The target was a MarR family transcriptional regulator from Actinomycetes.

Target sequence: MRSLTDTTTDQAPADPGADDDSLATQPIGYWSGVVHAAVTRHLRDAMARIDVTQPQYWVLNRVNGGPVAPSREEVVIQLTPLADGPHEIARVVDQLLHRGWLRIDAGQRLQLTDAGEAARLRLRESVTELRAVVHEGISDEEYVAALKVLRRMVANVGDNEGS

Starting minibinder sequence: MKMTKEELIDYIEEEFESLYKDGDITKNELKLALKLLEAMEKMPNLDPEIIVSDLEQIFEDLYEMEYISFETYEALDDLMDEVREMLDQ

Co-folded model of the target and the binder:
């Protein structure tokens, strides 16, 4: 039986070289993590340029959407499943009220102010453009091929069927 | 024919589970969808059509923020369209 603990070398895998043989030896777990972190940071940075957090964006969208403007309680109940704790959405609504991006109307319902709507629209535009930035210089054929590989790898380890 | 909120919630729950069973959404996506549905149930006076509209908006937001794939968003959005058609009967 061979011990693999002895095979430590001082030589790292070849840097991103120009050839396919070098890439074929590199681990998918590393690169999938790098891509995930970069894309999520890009989204977060787009929001941060106008001083908005993800939960703030969810609240702004929820208040904008739907046929009837929601109450504060409705927003908190509906969005808490997405939140990092039971009090986050209530705090976010209070922050947006303090910033003047939300207001409470005579019927005790939340409305976007002009400033809140402007912020929401800038964020929506940035979010919808994220895909174009990520795809720059990548053909549809290349992208589809990459996704097919990733989806096959997920299937090989049985993630969706395991729960 | 008019559905009660309880009948609507039960129907949507069954359809979310069917999407998962058919492989259209992942287990984690099912868990999130069911939590969102439970939140809607806790609001005793919420109109069925408002439930559908609120879920559609949340699913669109999740897709735009890359929490779910396009295929998952499309399956959930198609379901909400079917539910809306049922409510209009």
């Amino acid at each position: 039986m061979r011990s693999l603990t002895d095979t430590t070398t001082d030589q790292a895998p070849a840097d991103p070289g120009a050839d396919d043989d070098s890439l074929a030896t590199q681990p998918i777990g590393y690169w999938s993590g790098v891509v995930h972190a970069a894309v999520t940071r890009h989204l977060r940075d787009a929001m941060a340029r106008i001083d908005v957090t993800q939960p703030q964006y969810w609240v702004l969208n929820r208040v904008n959407g739907g046929p009837v403007a929601p109450s504060r309680e409705e927003v908190v109940i509906q969005l808490t499943p997405l939140a990092d704790g039971p009090h986050e959405i209530a705090r976010v609504v209070d922050q947006l009220l303090h910033r003047g991006w939300l207001r409470i109307d005579a019927g005790q319902r939340l409305q976007l102010t002009d400033a809140g709507e402007a912020a929401r629209l800038r964020l929506r535009e940035s979010v919808t453009e994220l895909r174009a930035v990520v795809h720059e210089g990548i053909s549809d054929e290349e992208y589809v091929a990459a996704l097919k590989v990733l989806r096959r790898m997920v299937a090989n380890v049985g993630d969706n069927e395991g729960s | 024919m008019k559905m009660t909120k309880e009948e609507l919630i039960d129907y949507i729950e069954e359809e979310f589970e069917s999407l998962y069973k058919d492989g259209d959404i992942t287990k984690n996506e099912l868990k999130l969808a069911l939590k969102l549905l439970e939140a809607m149930e806790k609001m005793p006076n919420l109109d069925p059509e408002i439930i559908v509209s609120d879920l559609e908006q949340i699913f669109e937001d999740l897709y735009e923020m890359e929490y779910i794939s396009f295929e998952t968003y499309e399956a959930l959005d198609d379901l909400m369209d079917e539910v809306r058609e049922m409510l209009d009967q």

All structures and binding outcomes described here were predicted by computation, and none was measured.

The first variant, serine in place of the binder's Met65, was classed as reducing predicted affinity. Methionine, on the binder's third helix, had rested against the target's Met47, Gln54 and Tyr57, whereas the serine variant could not be placed reliably. A short, polar side chain probably left that largely nonpolar surface uncovered. The starting design remained the incumbent, the best design so far.

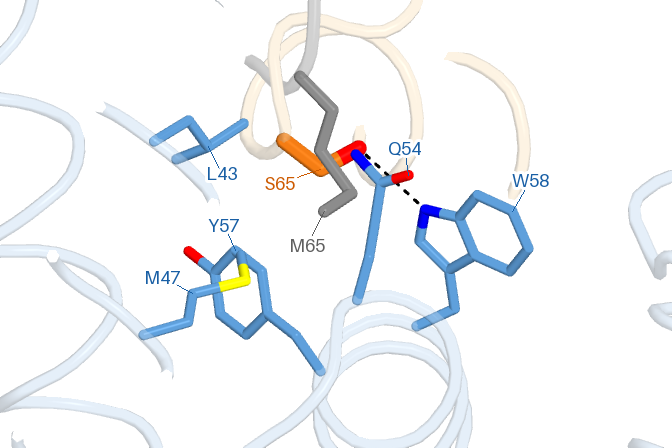
Serine in place of binder Met65, with the old side chain gray, the new one orange and target residues, including Met47, Gln54 and Tyr57, blue. Each close-up shows one of several predicted models, with close polar atoms joined by dashes; some don't hold up in repeat predictions, and the text doesn't count them.

Glutamate in place of Asp54, together with threonine in place of Asp61, probably made little difference to predicted binding. Both sat on the binder's third helix. Glutamate kept the salt bridge to target Arg62 and the hydrogen bond to target Gln78. Threonine only grazed the target's Trp58 and Asn61, where aspartate had hydrogen-bonded to Asn61. Binder Leu32 and Lys35 gained contact with target Pro81, but the pair of substitutions was not kept.

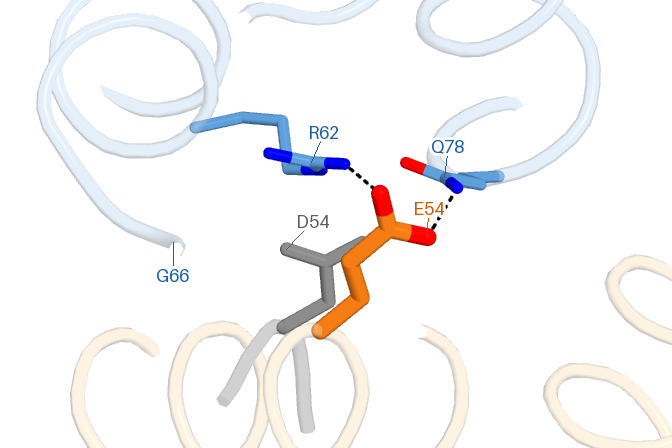
Glutamate in place of binder Asp54, near target Arg62 and Gln78.

With phenylalanine in place of the binder's Met43, the modelled interaction was weakened. This loop methionine had lain against the target's Glu74, Ile77 and Gln78, and the variant had no dependable bound arrangement. A rigid ring may have fitted poorly where a flexible chain could adapt.

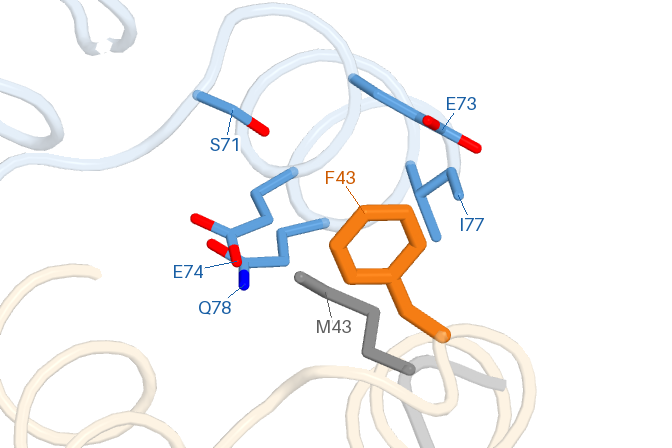
Phenylalanine in place of binder Met43, beside target Glu74, Ile77 and Gln78.

Alanine in place of the binder's Leu32, with glutamate in place of its Tyr67, was predicted to be affinity-reducing. Leucine, on the second helix, had touched target Leu82. The loop tyrosine had hydrogen-bonded to target Gln54 and leaned on target Trp58. No convincing complex emerged. Both substitutions removed nonpolar surface, so either could have been responsible.

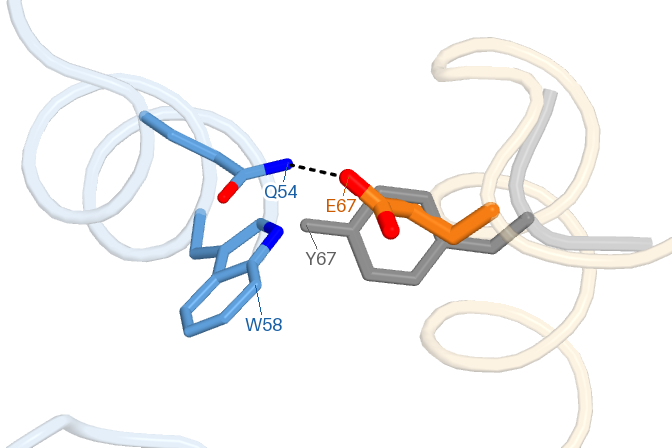
Glutamate in place of binder Tyr67, near target Gln54 and Trp58.

Lysine in place of the binder's Glu64 was expected to impair binding. From the third helix, glutamate had made a hydrogen bond to target Tyr57, a salt bridge to target Arg124 and a contact with target Val127. The variant's position on the target was uncertain, plausibly because lysine could not accept the hydrogen bond and brought positive charge toward an arginine.

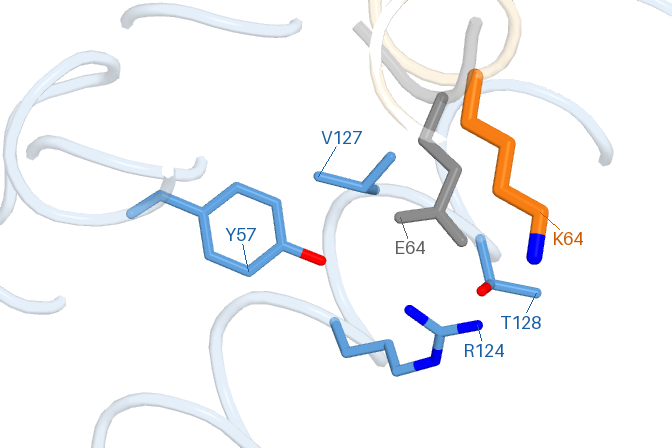
Lysine in place of binder Glu64, among target Tyr57, Arg124 and Val127.

In the variant with glycine in place of Glu66 and methionine in place of Tyr67, both in a binder loop, the computed interaction was weaker. Glutamate had only brushed target Val39, while tyrosine had engaged target Gln54 and Trp58. The model settled on no trustworthy complex. Methionine lacked tyrosine's ring and hydroxyl, but glycine could also have loosened the loop.

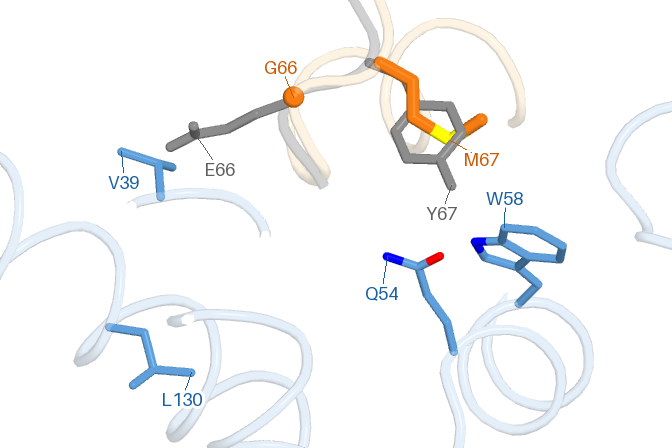
Glycine and methionine in place of binder Glu66 and Tyr67, near target Val39, Gln54 and Trp58.

Arginine in place of the binder's Glu64 was classed as lowering predicted affinity. As with lysine, no reliable complex replaced the one in which glutamate met target Tyr57 and Arg124. Two different basic side chains had fared alike, suggesting that positive charge was unsuited to this site.

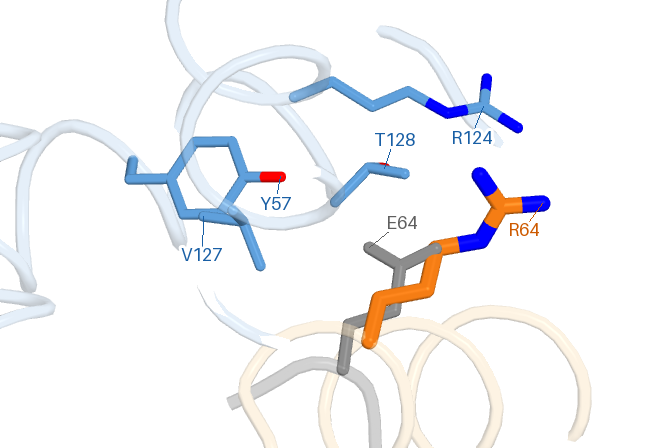
Arginine in place of binder Glu64, near target Tyr57, Arg124 and Val127.

Glutamate in place of the binder's Asp54, combined with aspartate in place of its Glu64, probably impaired binding in the model. Both charges were conserved, yet the variant could not be positioned with confidence. One acid now had a longer reach toward target Arg62 and the other a shorter reach toward target Tyr57 and Arg124. Length evidently mattered as well as charge, though the two effects could not be separated.

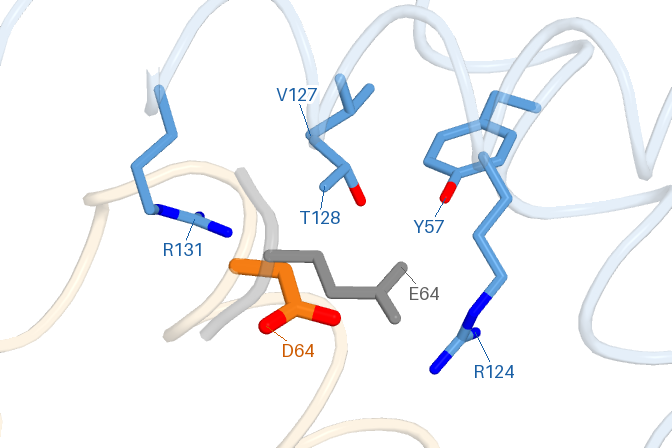
Aspartate in place of binder Glu64, near target Tyr57, Arg124 and Arg131.

With aspartate in place of Lys27 and glycine in place of Ala39, both on the binder's second helix, the predicted interaction was weakened. Lysine had no lasting target contact, while alanine had touched target Ile77. The bound arrangement became uncertain. Glycine removed a methyl group and tends to destabilize helices, but the charge reversal might also have contributed.

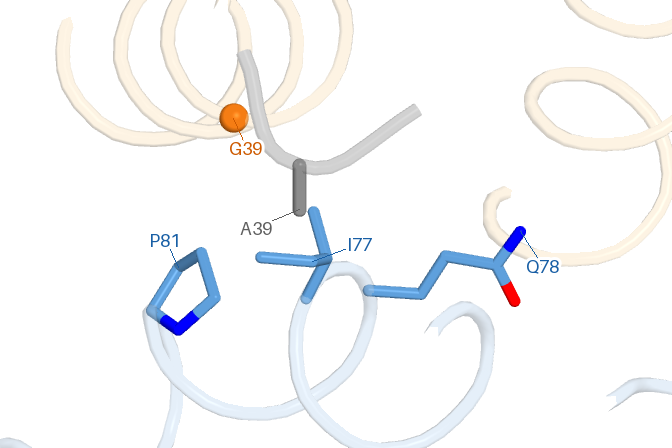
Glycine in place of binder Ala39, beside target Ile77, Gln78 and Pro81.

Tyrosine in place of the binder's Met43 was computed to be affinity-reducing. Like phenylalanine, it gave no credible complex. Adding a hydroxyl did not rescue the ring, which suggested that aromatic bulk was unwelcome beside target Glu74, Ile77 and Gln78.

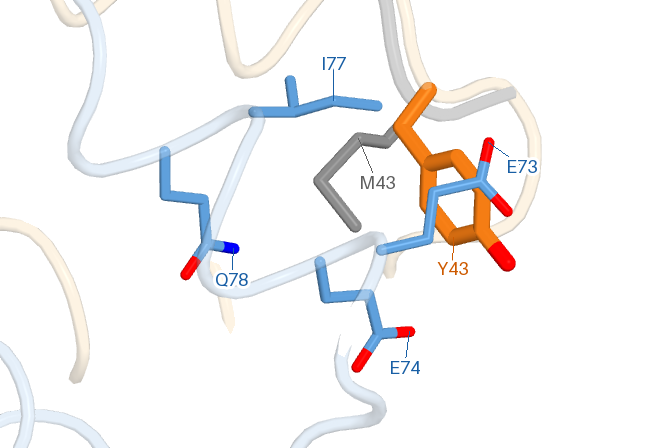
Tyrosine in place of binder Met43, laid onto the earlier design's pose near target Glu74, Ile77 and Gln78.

Aspartate in place of Ile50 and asparagine in place of Asp54, both on the binder's third helix, were together expected to impair binding. Isoleucine had covered the target's loop residues Pro67 and Val68, and Asp54 had paired with target Arg62. The variant found no reliable placement. It both put a charge against a nonpolar patch and removed a salt bridge, leaving the cause ambiguous.

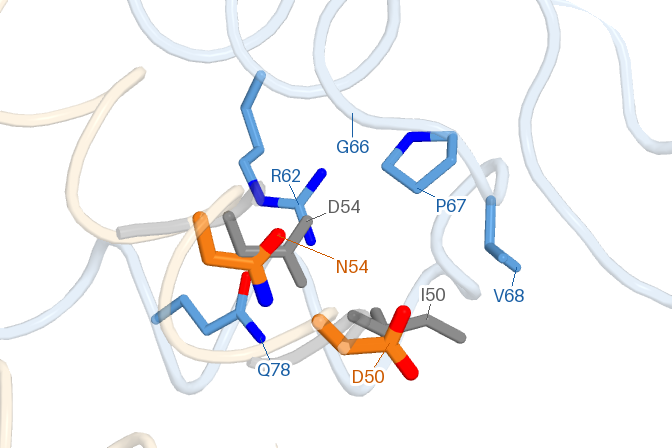
Aspartate and asparagine in place of binder Ile50 and Asp54, near target Arg62, Pro67 and Val68.

With arginine in place of the binder's Lys27, the modelled interaction was essentially preserved. Neither side chain held a steady contact with the target, and the loss of binder Thr26's contact with target Asn160 had little apparent cost. The starting design was still the incumbent.

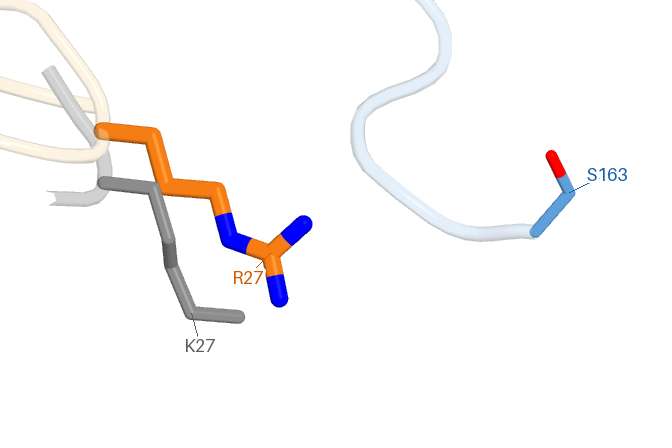
Arginine in place of binder Lys27, with target Ser163.

Threonine in place of the binder's Asp61, this time alone, was classed as strongly enhancing predicted affinity. Threonine kept a hydrogen bond to target Asn61 and added packing against target Trp58, probably because it offered both a hydroxyl and a methyl group. Binder Ser53 also met target Pro67, and binder Gln57 hydrogen-bonded to the backbone of target Asn61, although binder Thr26 lost target Asn160. The earlier pairing with glutamate at position 54 had apparently masked the benefit. This variant became the incumbent.

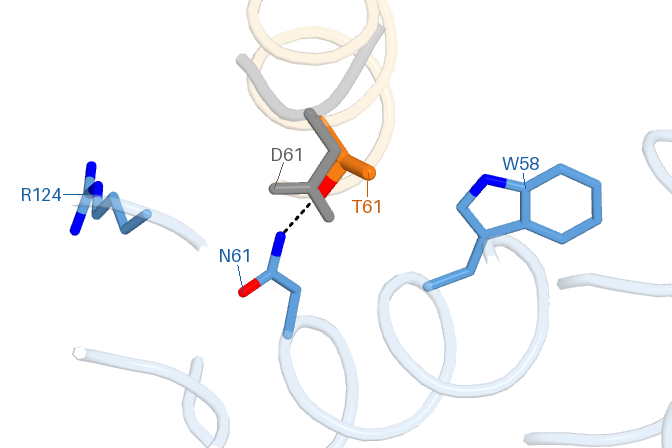
Threonine in place of binder Asp61, beside target Trp58 and Asn61.

Arginine in place of the binder's Glu60, on that new background, was predicted to impair binding. Glutamate, on the third helix, had formed a salt bridge with target Arg124, whereas arginine made no lasting contact. An attraction had probably been exchanged for a repulsion, and the substitution was dropped.

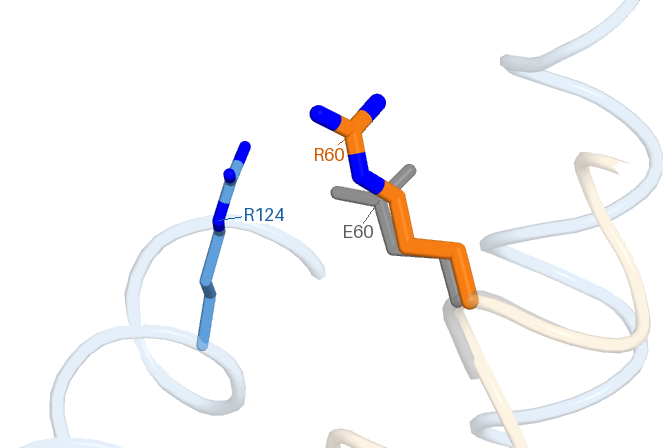
Arginine in place of binder Glu60, near target Arg124.

In the variant with threonine in place of the binder's Met43, the computed interaction was strengthened. Threonine touched only target Glu74, where methionine had also reached Ile77 and Gln78. Binder Ile58 gained contact with target Arg62, but binder Asp54 lost target Gln78 and binder Glu64 lost its salt bridge to target Arg124. These contacts did not readily explain the gain, though a small residue may have let the loop settle more easily. The variant became the incumbent, carrying both threonines.

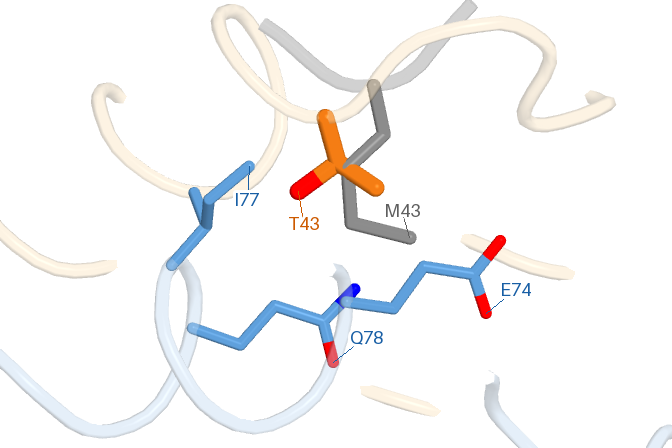
Threonine in place of binder Met43, near target Glu74, Ile77 and Gln78.

Glutamate in place of the binder's Tyr20 was affinity-neutral in the prediction. Neither residue steadily reached the target from the first helix. Binder Ile58 lost target Arg62, and a backbone hydrogen bond from binder Glu64 to target Arg131 disappeared, without evident cost. The incumbent stood.

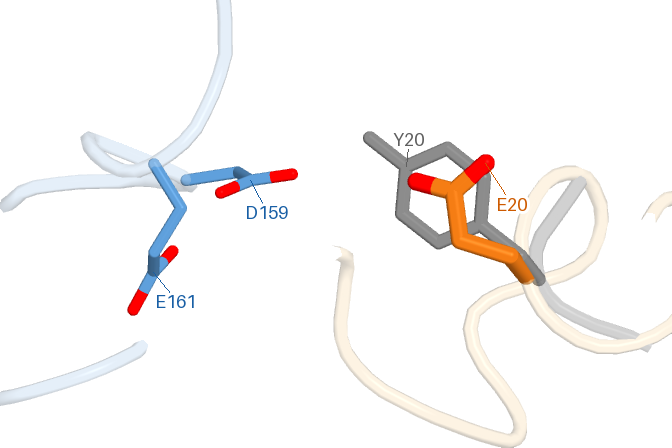
Glutamate in place of binder Tyr20, with target Asp159 and Glu161.

Asparagine in place of the binder's Gln57, with aspartate in place of its Glu71, probably improved modelled binding. On the third helix, asparagine kept the hydrogen bond to the backbone of target Asn61 and the packing against target Arg62 and Gly65. On the fourth, aspartate kept the salt bridge to target Arg151. Binder Glu60's salt bridge to target Arg124 also reappeared. Shorter side chains may have held the same partners with less freedom to move, but neither could be credited alone. Both entered the incumbent.

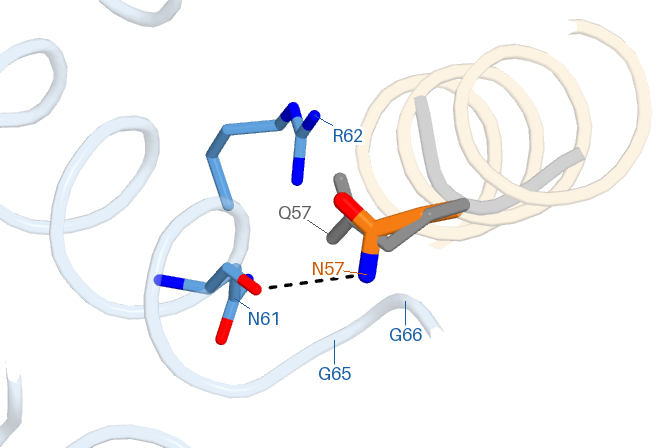
Asparagine in place of binder Gln57, beside target Asn61, Arg62 and Gly65.

With asparagine in place of the binder's Asp54, the predicted interaction was preserved. A hydrogen bond replaced the salt bridge to target Arg62, while binder Thr26 lost target Asn160. Charge at position 54 thus seemed dispensable here. That cast suspicion on aspartate at position 50 in the earlier double substitution, although the background had since changed. The incumbent was retained.

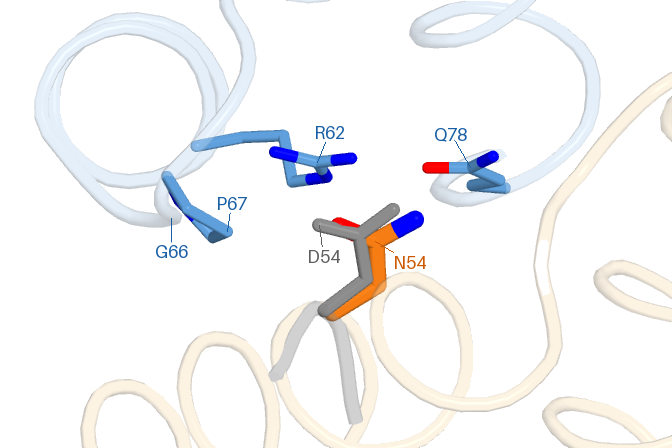
Asparagine in place of binder Asp54, near target Arg62 and Gln78.

The best design overall carried Thr43, Asn57, Thr61 and Asp71. It had a confidently modelled interface and was predicted to bind far better than the starting design.

Final sequence: MKMTKEELIDYIEEEFESLYKDGDITKNELKLALKLLEAMEKTPNLDPEIIVSDLENIFETLYEMEYISFDTYEALDDLMDEVREMLDQ

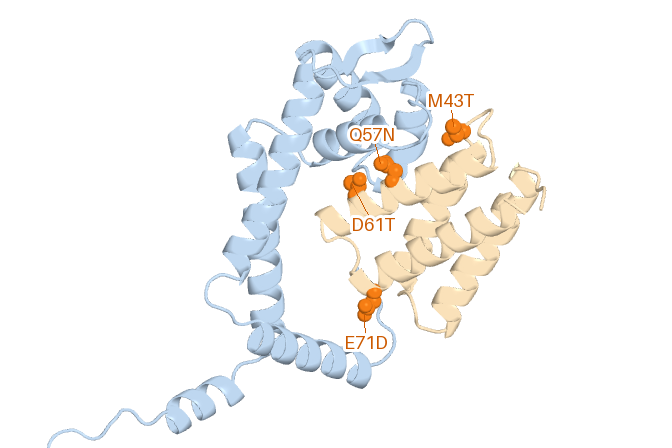
The whole final complex, with the target pale blue, the binder pale orange and the side chains that differ from the start as orange spheres.

The predictions favored an interface built around the binder's third helix. The clearest preference was for threonine at binder position 61, packing on target Trp58 while hydrogen-bonding to target Asn61. They also favored a long nonpolar residue at 65 against target Met47 and Tyr57, glutamate at 60 facing target Arg124, and glutamate at 64 hydrogen-bonding to target Tyr57. A short polar residue, charged or not, served at 54 beside target Arg62, and a small one suited 43 beside target Glu74 and Gln78.

Evidence from paired substitutions was less certain, but supported keeping the binder's Tyr67 against target Gln54 and Trp58, Ile50 against target Pro67, and Leu32 and Ala39 along the target helix bearing Ile77 and Leu82. It likewise supported binder Asn57 at the backbone of target Asn61 and binder Asp71 opposite target Arg151. The predictions disfavored positive charge at binder positions 60 and 64, aromatic rings at 43, and a small polar side chain at 65.